# Refining a nanobody against FlgN

The target is the flagellar protein FlgN from Verrucomicrobiota, and the binder is a 115-residue nanobody.

Target sequence: MNPPPTDITTLLRQHLDLCQEVLLVIEQEGQALRQDPVPPLAALQKTKKDLLPRLNESLDAIRRQRVQWQAASPAERARHTDAPALLQRTQDLVMKIIVLDRGNEQALLRRGMIPMRELPAANRQRPHYVAGLYQRSGV

Starting design: QVQLVESGGGLVQAGGSLRLSCAASGFTLIDSFAYWYRQAPGKEREWVAAILVAFGRTEYADSVKGRFTISRDNAKNTVYLQMNSLKPEDTAVYYCYVIGTRAYWGQGTQVTVSA

Predicted starting complex, target first:
């Protein structure tokens, strides 16, 4: 690991960028699903499948840094006064992602198309995978 | 005004190459899912290739894999189709199809491959 440990504010900004990538893919999926006929989705579905593990890894990094941040001196913690605002922006993006992705999943199912994602189909009644990641991590 | 303008079509001998361009104006392609389709005389329009522009992720119809390459140049707001090892059965009107906030078709460009 060549770079120094990344502080919590930098991790949150990187996580926001990743959420924006996920949102873009899900918005494109929604637009494609409104077409008749629906065009081939393989590139889009593969990209979505690749992004979800990266989201989990990003949350794990934030979780580890949060533990170190909580143990830090008051002066060290004061360097991260923008973290609450970054968290709020993240929560807003995640809510939009969950709503749109659930709508896309319903559209795929109505069209007889099987979503290509990591989550098992039997878990559709459980919280959205992304929501579960954030609830588990405390972010 | 949103426009998609294809260019680069023409007449080429079998085994030859062409590069098609799809230049977008009135919106930025980076946030789009772009496709090439083709329609041969007397046939239905068929999908050829796709690119998720922001990510550079591509997919191809089996009939063109290994011969055709879809790509983009974000600075020129353009998507390309490099067509190599062309065959007479590749003769068609080629269309750019882009899905952004709305879906748009280009006007098409003729590709003719002589035996």
């Amino acid at each position: 690991m060549n770079p120094p440990p990344t502080d919590i504010t930098t991790l949150l900004r990187q996580h926001l960028d990743l959420c924006q990538e996920v949102l873009l893919v899900i918005e494109q999926e929604g637009q494609a699903l409104r077409q008749d006929p629906v065009p081939p989705l393989a590139a889009l579905q593969k990209t979505k499948k690749d992004l979800l593990p990266r989201l989990n890894e990003s949350l794990d990094a934030i979780r580890r840094q949060r533990v170190q941040w909580q143990a830090a001196s008051p002066a060290e913690r004061a360097r991260h006064t923008d973290a609450p605002a970054l968290l709020q922006r993240t929560q807003d993006l995640v809510m939009k992602i969950i709503v749109l992705d659930r709508g896309n999943e319903q559209a795929l199912l109505r069209r007889g198309m099987i979503p290509m994602r990591e989550l098992p189909a039997a878990n559709r009644q459980r919280p959205h995978y992304v929501a579960g990641l954030y609830q588990r991590s405390g972010v | 005004q949103v426009q998609l303008v294809e260019s680069g079509g023409g007449l080429v001998q079998a085994g030859g190459s062409l590069r098609l361009s799809c230049a977008a104006s009135g919106f930025t392609l980076i946030d789009s899912f772009a496709y090439w389709y083709r329609q041969a005389p007397g046939k239905e329009r068929e999908w050829v290739a796709a690119i998720l522009v922001a990510f550079g992720r591509t997919e191809y119809a089996d009939s063109v894999k290994g011969r055709f390459t879809i790509s983009r140049d974000n600075a020129k707001n353009t998507v390309y189709l490099q067509m190599n090892s062309l065959k007479p059965e590749d003769t068609a009107v080629y269309y750019c199809y882009v899905i952004g906030t709305r879906a748009y078709w280009g006007q098409g460009t003729q590709v003719t491959v002589s035996a």

The starting design sits against FlgN helices and an intervening loop. In CDR1, Asp31 meets target Leu24 and Gln28, Phe33 rests on target Leu44 and its neighbours, and Tyr35 covers target Pro39 and Pro40 with help from framework Trp47. CDR2 runs along target Glu21 to Val25 and Ala42 to Asp50, while CDR3 reaches target Gln31, Ala32, Gln35 and Pro39.

Every structure here is a prediction, and binding outcomes are inferred from those structures without any measurement. Numbering is sequential along each chain rather than following an antibody scheme. Each mutant is built on and compared with the working design, the best so far.

## p.Glu59Thr and p.Ile99His

Q: What do p.Glu59Thr and p.Ile99His do together?

A: Predicted affinity falls sharply, and the mutant cannot be placed reliably. Glu59 normally touches target Ala42, while Ile99 nestles against target Gln31, Ala32 and Pro39. A polar ring may suit that niche poorly, though either replacement could be responsible.

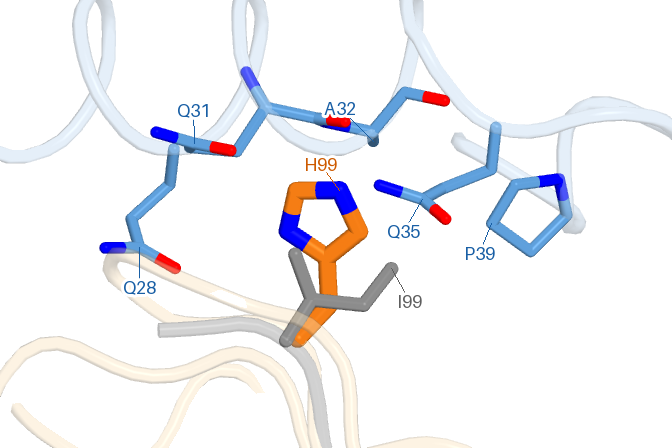
p.Ile99His is laid onto the earlier pose near target Gln31, Ala32 and Pro39, with the old side chain gray, the new one orange and target residues blue. Dashes in these pictures mark polar contacts in a single prediction; a bond that most other predictions lack is treated as absent in the text.

## p.Phe33Ile and p.Arg57Tyr

Q: How does the design respond to p.Phe33Ile with p.Arg57Tyr?

A: Predicted affinity holds about level, so the working design stays. Ile33 keeps target Leu44 and trades Leu41 and Ala43 for Gln28. Tyr57 exchanges arginine's salt bridge to target Asp50 for a hydrogen bond. It loses the hydrogen bond to target Thr47 but also removes a positive charge beside target Lys46, so the effects may cancel.

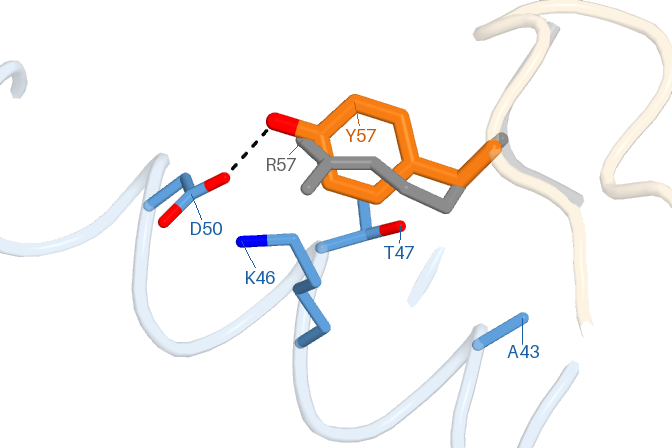
p.Arg57Tyr is shown with target Lys46, Thr47 and Asp50.

## p.Arg57Pro and p.Glu59Leu

Q: What follows from p.Arg57Pro and p.Glu59Leu?

A: The predicted loss is large, with no dependable pose. Arg57 and Glu59 ordinarily face the target between Ala42 and Asp50. Proline cannot donate a backbone hydrogen bond and may distort this binder strand, while leucine makes a polar position greasy.

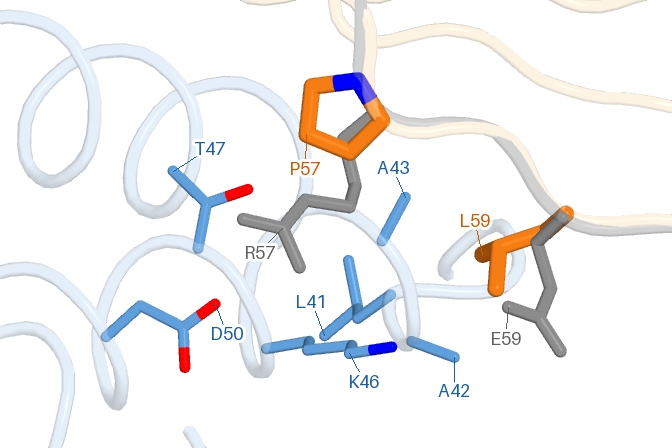
p.Arg57Pro and p.Glu59Leu are overlaid on the earlier pose beside target Ala42, Ala43, Lys46 and Asp50.

## p.Phe33Trp and p.Tyr35Glu

Q: How does CDR1 take p.Phe33Trp and p.Tyr35Glu?

A: Predicted affinity falls steeply, and the binding position becomes uncertain. Tyr35 lies on target Pro39 and Pro40 and hydrogen-bonds to the Pro40 backbone. Glutamate offers no ring to stack on prolines, and tryptophan may crowd Phe33's site by target Leu44.

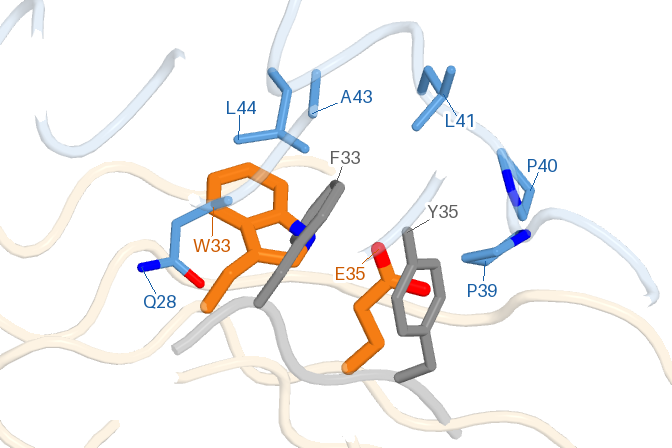
p.Phe33Trp and p.Tyr35Glu appear with target Pro39, Pro40 and Leu44.

## p.Ser32Asp and p.Leu52Val

Q: What happens with p.Ser32Asp and p.Leu52Val?

A: A large predicted loss results, without a credible pose. Ser32 only grazes target Gln28, whereas Leu52 sits against target Leu44 and Thr47. Valine may fit that patch less well, or aspartate may unsettle CDR1.

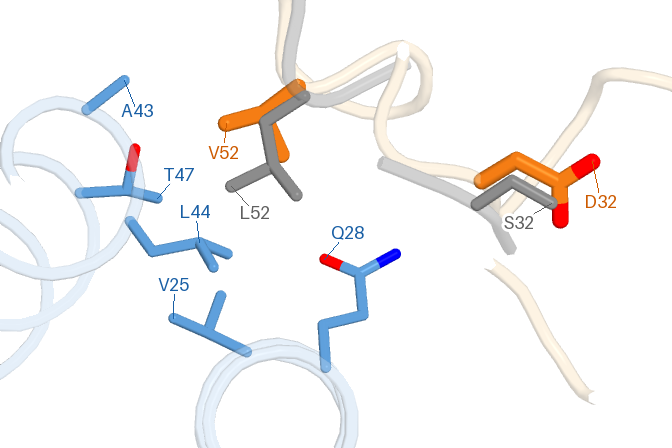
p.Leu52Val and p.Ser32Asp are drawn near target Gln28, Leu44 and Thr47.

## p.Phe55Ser and p.Arg57Phe

Q: Where do p.Phe55Ser and p.Arg57Phe leave the design?

A: Predicted affinity falls. Phe55 covers target Glu21, Leu24, Val25 and Thr47, but Ser55 makes no lasting contact, and Phe57 retains only target Ala43. The binder shifts, bringing its Tyr37 onto target Pro37 and Pro39. This apparently cannot make up for the uncovered hydrophobic patch and lost polar bonds.

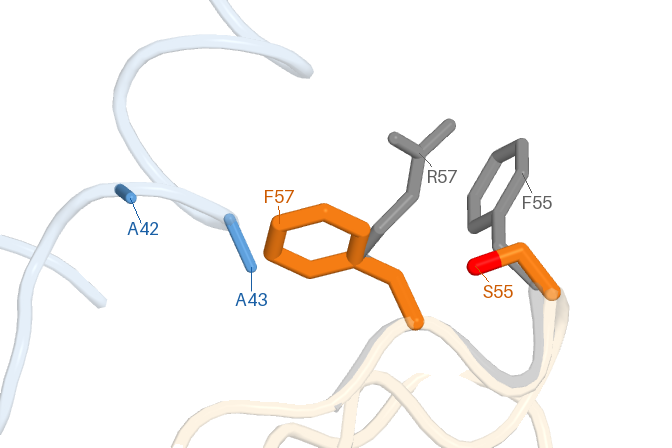
p.Arg57Phe and p.Phe55Ser are shown with target Ala42 and Ala43, the old binder laid onto the new pose.

## p.Leu52Phe and p.Ile99Val

Q: What is the effect of p.Leu52Phe with p.Ile99Val?

A: The pair brings a predicted loss. Phe52 reaches further, adding target Val25 and Gln28, and Glu59 gains a salt bridge to target Lys46. However, Asp31 loses its backbone hydrogen bond and Phe55 leaves target Leu24. Val99 gains a backbone hydrogen bond with target Gln28 but gives up Ala32 and Pro39. The new contacts seem to come at the expense of better ones.

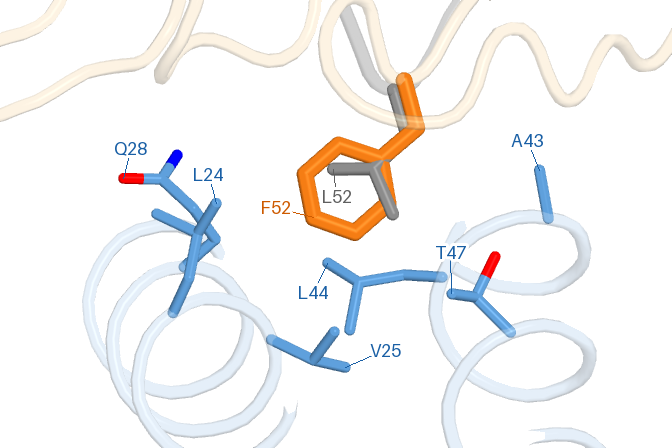
p.Leu52Phe is seen among target Val25, Gln28, Leu44 and Thr47.

## p.Ser32Asn and p.Leu52Trp

Q: How do p.Ser32Asn and p.Leu52Trp fare?

A: Predicted affinity falls a long way, and no trustworthy pose emerges. Tryptophan may overfill Leu52's space against target Leu44 and Thr47. Asparagine also enlarges position 32 beside target Gln28, so the cause is unresolved.

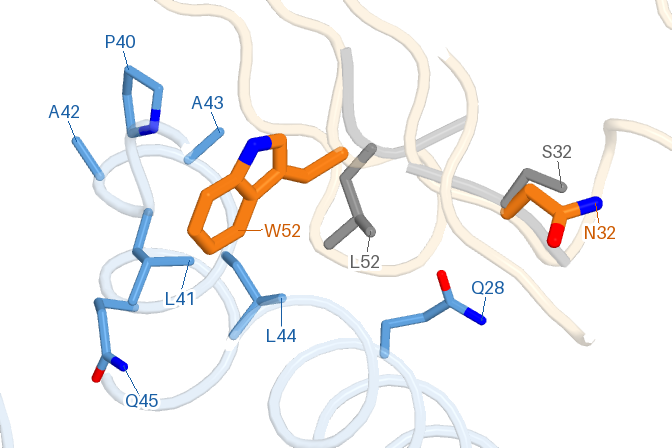
p.Leu52Trp and p.Ser32Asn are superimposed on the earlier pose near target Gln28, Ala43 and Leu44.

## p.Asp31Lys and p.Arg57Val

Q: What comes of p.Asp31Lys and p.Arg57Val?

A: Predicted affinity rises, and this mutant becomes the working design. Lys31 preserves the contact with target Leu24 and the backbone hydrogen bond with target Gln28. Val57 touches only target Ala43, surrendering arginine's polar bonds but ending the likely repulsion from target Lys46. That relief may help, though the contacts do not show which replacement matters.

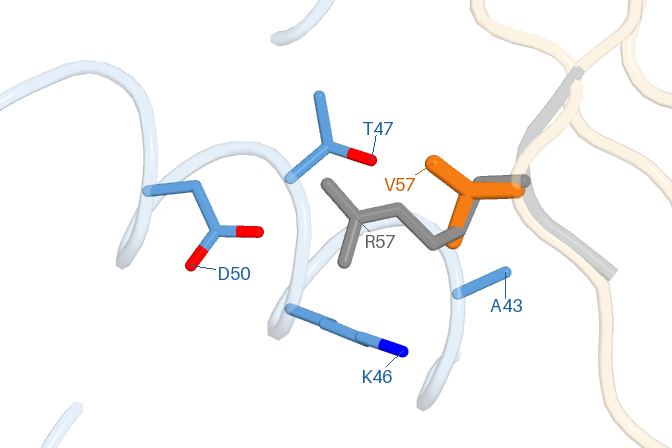
p.Arg57Val is displayed with target Ala43, Lys46, Thr47 and Asp50.

## p.Tyr35Lys and p.Phe55Pro

Q: What if the new working design takes p.Tyr35Lys and p.Phe55Pro?

A: The predicted loss is severe, leaving no reliable pose. Both replacements remove aromatic rings: Tyr35 from the target's prolines, and Phe55 from a patch that includes target Leu24, Val25 and now Leu51. Neither lysine nor proline is likely to supply a comparable flat surface.

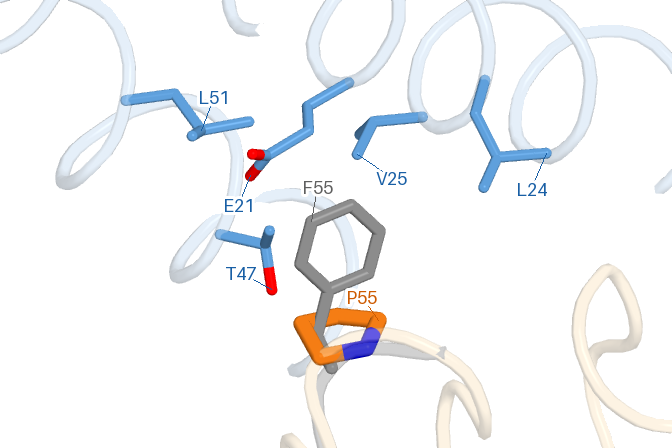
p.Phe55Pro is laid over the earlier pose by target Leu24, Val25 and Leu51.

## p.Glu59Asp and p.Ala103Gly

Q: What do p.Glu59Asp and p.Ala103Gly produce?

A: Predicted affinity is essentially unchanged, and neither replacement is kept. Asp59 still touches target Ala42 but loses glutamate's hydrogen bond to its backbone, suggesting that bond is dispensable. Gly103, like alanine, merely brushes target Gln35.

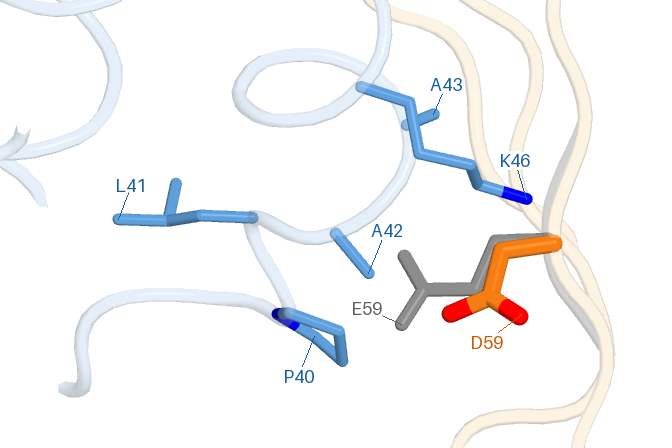
p.Glu59Asp is shown beside target Ala42, Ala43 and Lys46.

## p.Ser32Tyr and p.Phe33Trp

Q: How does the interface respond to p.Ser32Tyr and p.Phe33Trp?

A: Predicted affinity falls heavily, with no convincing placement. Larger rings replace Ser32 near target Gln28 and Phe33 against target Ala43 and Leu44. Both mutants containing Trp33 lose their pose, which suggests limited room, although it is never tested alone.

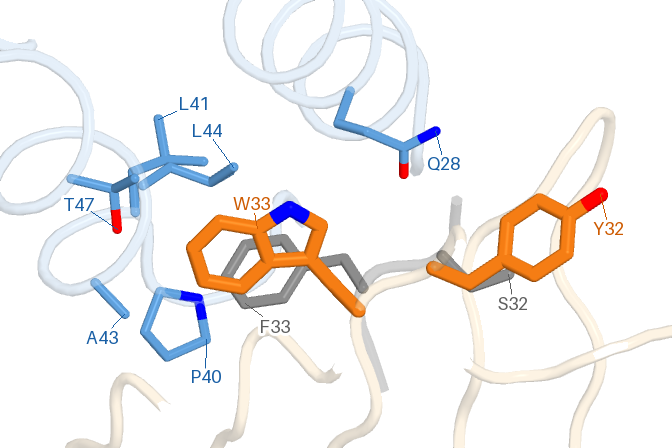
p.Phe33Trp and p.Ser32Tyr appear near target Gln28, Ala43 and Leu44.

## p.Leu52Thr and p.Val57Ile

Q: What results from p.Leu52Thr with p.Val57Ile?

A: There is a predicted loss. Thr52 hydrogen-bonds to target Thr47 and touches Ala43 and Leu44, but no longer reaches Gln28. Ile57 extends to target Lys46 and Thr47. With all the other replacements at 52 also accompanying losses, leucine's size and nonpolar shape seem the best match there.

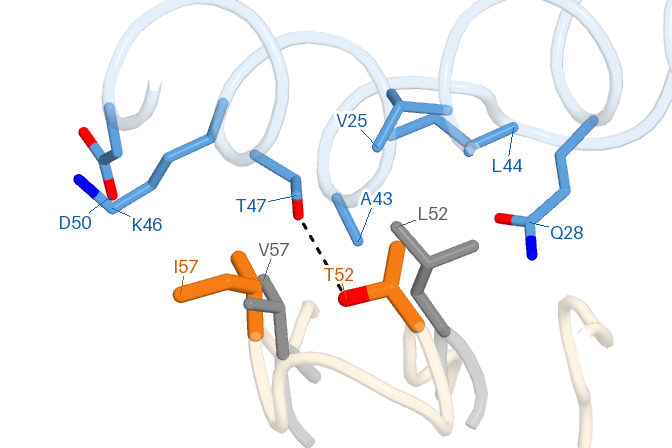
p.Leu52Thr and p.Val57Ile are drawn with target Leu44, Lys46 and Thr47.

## p.Ile99Lys and p.Thr101Ile

Q: How does CDR3 take p.Ile99Lys and p.Thr101Ile?

A: Predicted affinity falls drastically, and the pose is undetermined. Lysine may bury a charge where Ile99 fits among target Gln31, Ala32, Gln35 and Pro39. Thr101 bonds to target Gln31 through the backbone, which isoleucine could in principle preserve, so position 99 is the likelier cause.

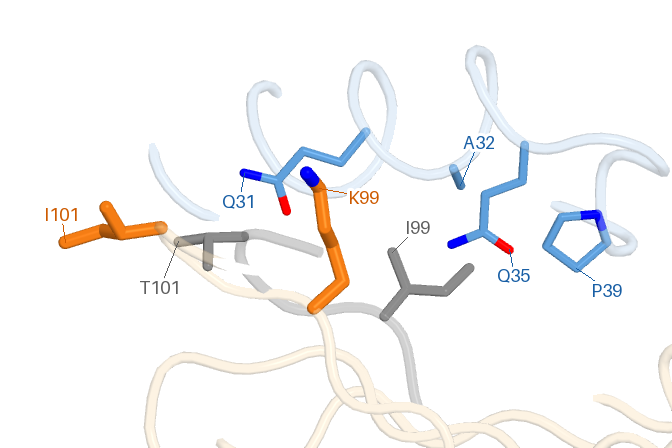
p.Ile99Lys and p.Thr101Ile are shown with target Gln31, Ala32, Gln35 and Pro39.

## p.Phe33Val and p.Ala54Tyr

Q: What happens with p.Phe33Val and p.Ala54Tyr?

A: They yield a predicted gain, and both enter the working design. Where Ala54 scarcely reaches target Leu24, Tyr54 lies against Leu24 and Glu21 and hydrogen-bonds to the latter. Val33 trades target Ala43 and Leu44 for Gln28, while binder Leu52 and Glu59 pick up target Ala43. Tyrosine plausibly suits a site with both nonpolar and acidic parts, and the smaller valine may let its neighbours settle.

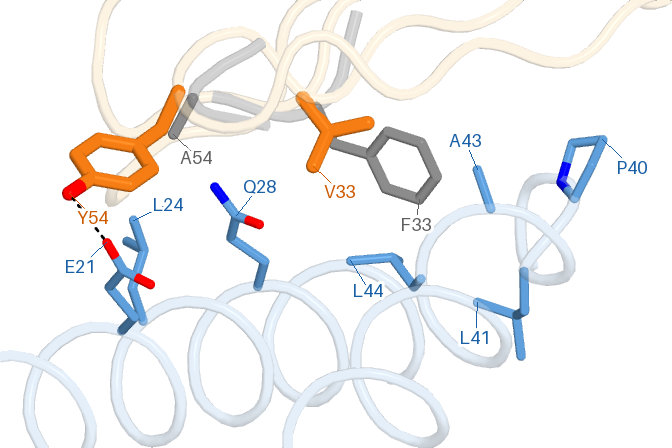
p.Phe33Val and p.Ala54Tyr are seen with target Glu21, Leu24, Gln28 and Leu44.

## p.Ser32Glu and p.Tyr54Ile

Q: What follows from p.Ser32Glu and p.Tyr54Ile?

A: Predicted affinity falls. Glu32 gains a hydrogen bond to target Gln28, but Ile54 loses target Glu21 and only skims Leu24, which Phe55 also leaves. This supports a role for Tyr54, although every replacement of Ser32 also coincides with a loss.

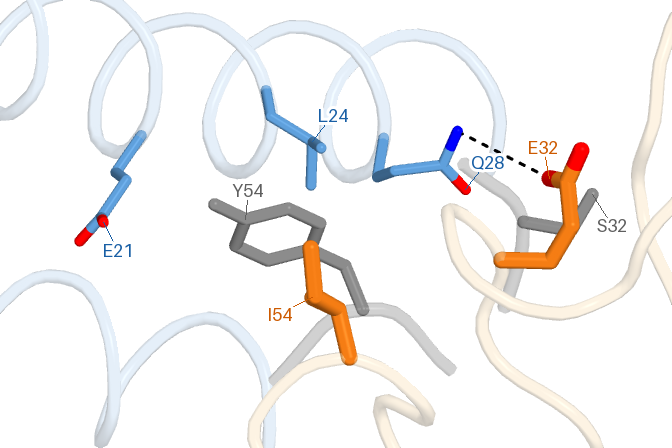
p.Tyr54Ile and p.Ser32Glu are displayed beside target Glu21, Leu24 and Gln28.

## The resulting design

The best design carries p.Asp31Lys, p.Phe33Val, p.Ala54Tyr and p.Arg57Val. Its predicted affinity is far above that of the start, and its interface is modelled with confidence.

Final sequence: QVQLVESGGGLVQAGGSLRLSCAASGFTLIKSVAYWYRQAPGKEREWVAAILVYFGVTEYADSVKGRFTISRDNAKNTVYLQMNSLKPEDTAVYYCYVIGTRAYWGQGTQVTVSA

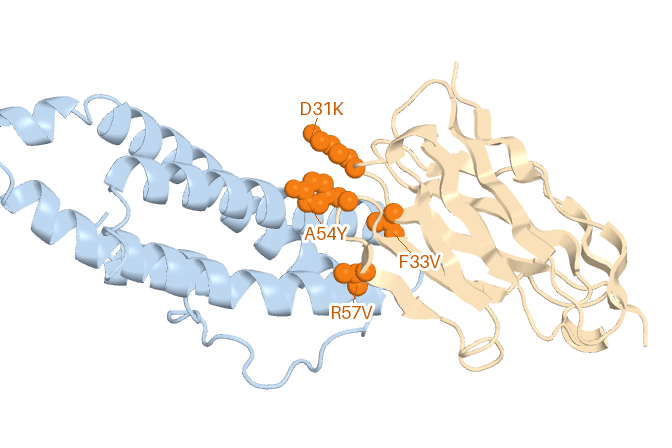
The whole final complex is shown with the target pale blue, the binder pale orange and side chains that differ from the start as orange spheres.

## What FlgN wants from a binder

Because the replacements come in pairs, single-position preferences are inferences. The predictions favor aromatic side chains on two patches: binder Tyr54 and Phe55 over target Glu21, Leu24 and Val25, and binder Tyr35 and Trp47 at the target's Pro39–Pro40 loop. They also favor medium aliphatic side chains, with Leu52 against target Leu44 and Thr47, and Ile99 against target Gln31 and Ala32.

Around these, the favored design has compact valines at 33 and 57, serine at 32, lysine at 31 and an acid at 59. Hydrogen bonds from binder positions 31, 97 and 101 to target Gln28, Gln35 and Gln31 persist from the start.

The predictions argue against tryptophan at 33 or 52, larger residues at 32, charges at 35 or 99, proline at 55 or 57, and loss of the ring at 54 or 55. An extra hydrogen bond or salt bridge does not appear to compensate for disturbed hydrophobic packing.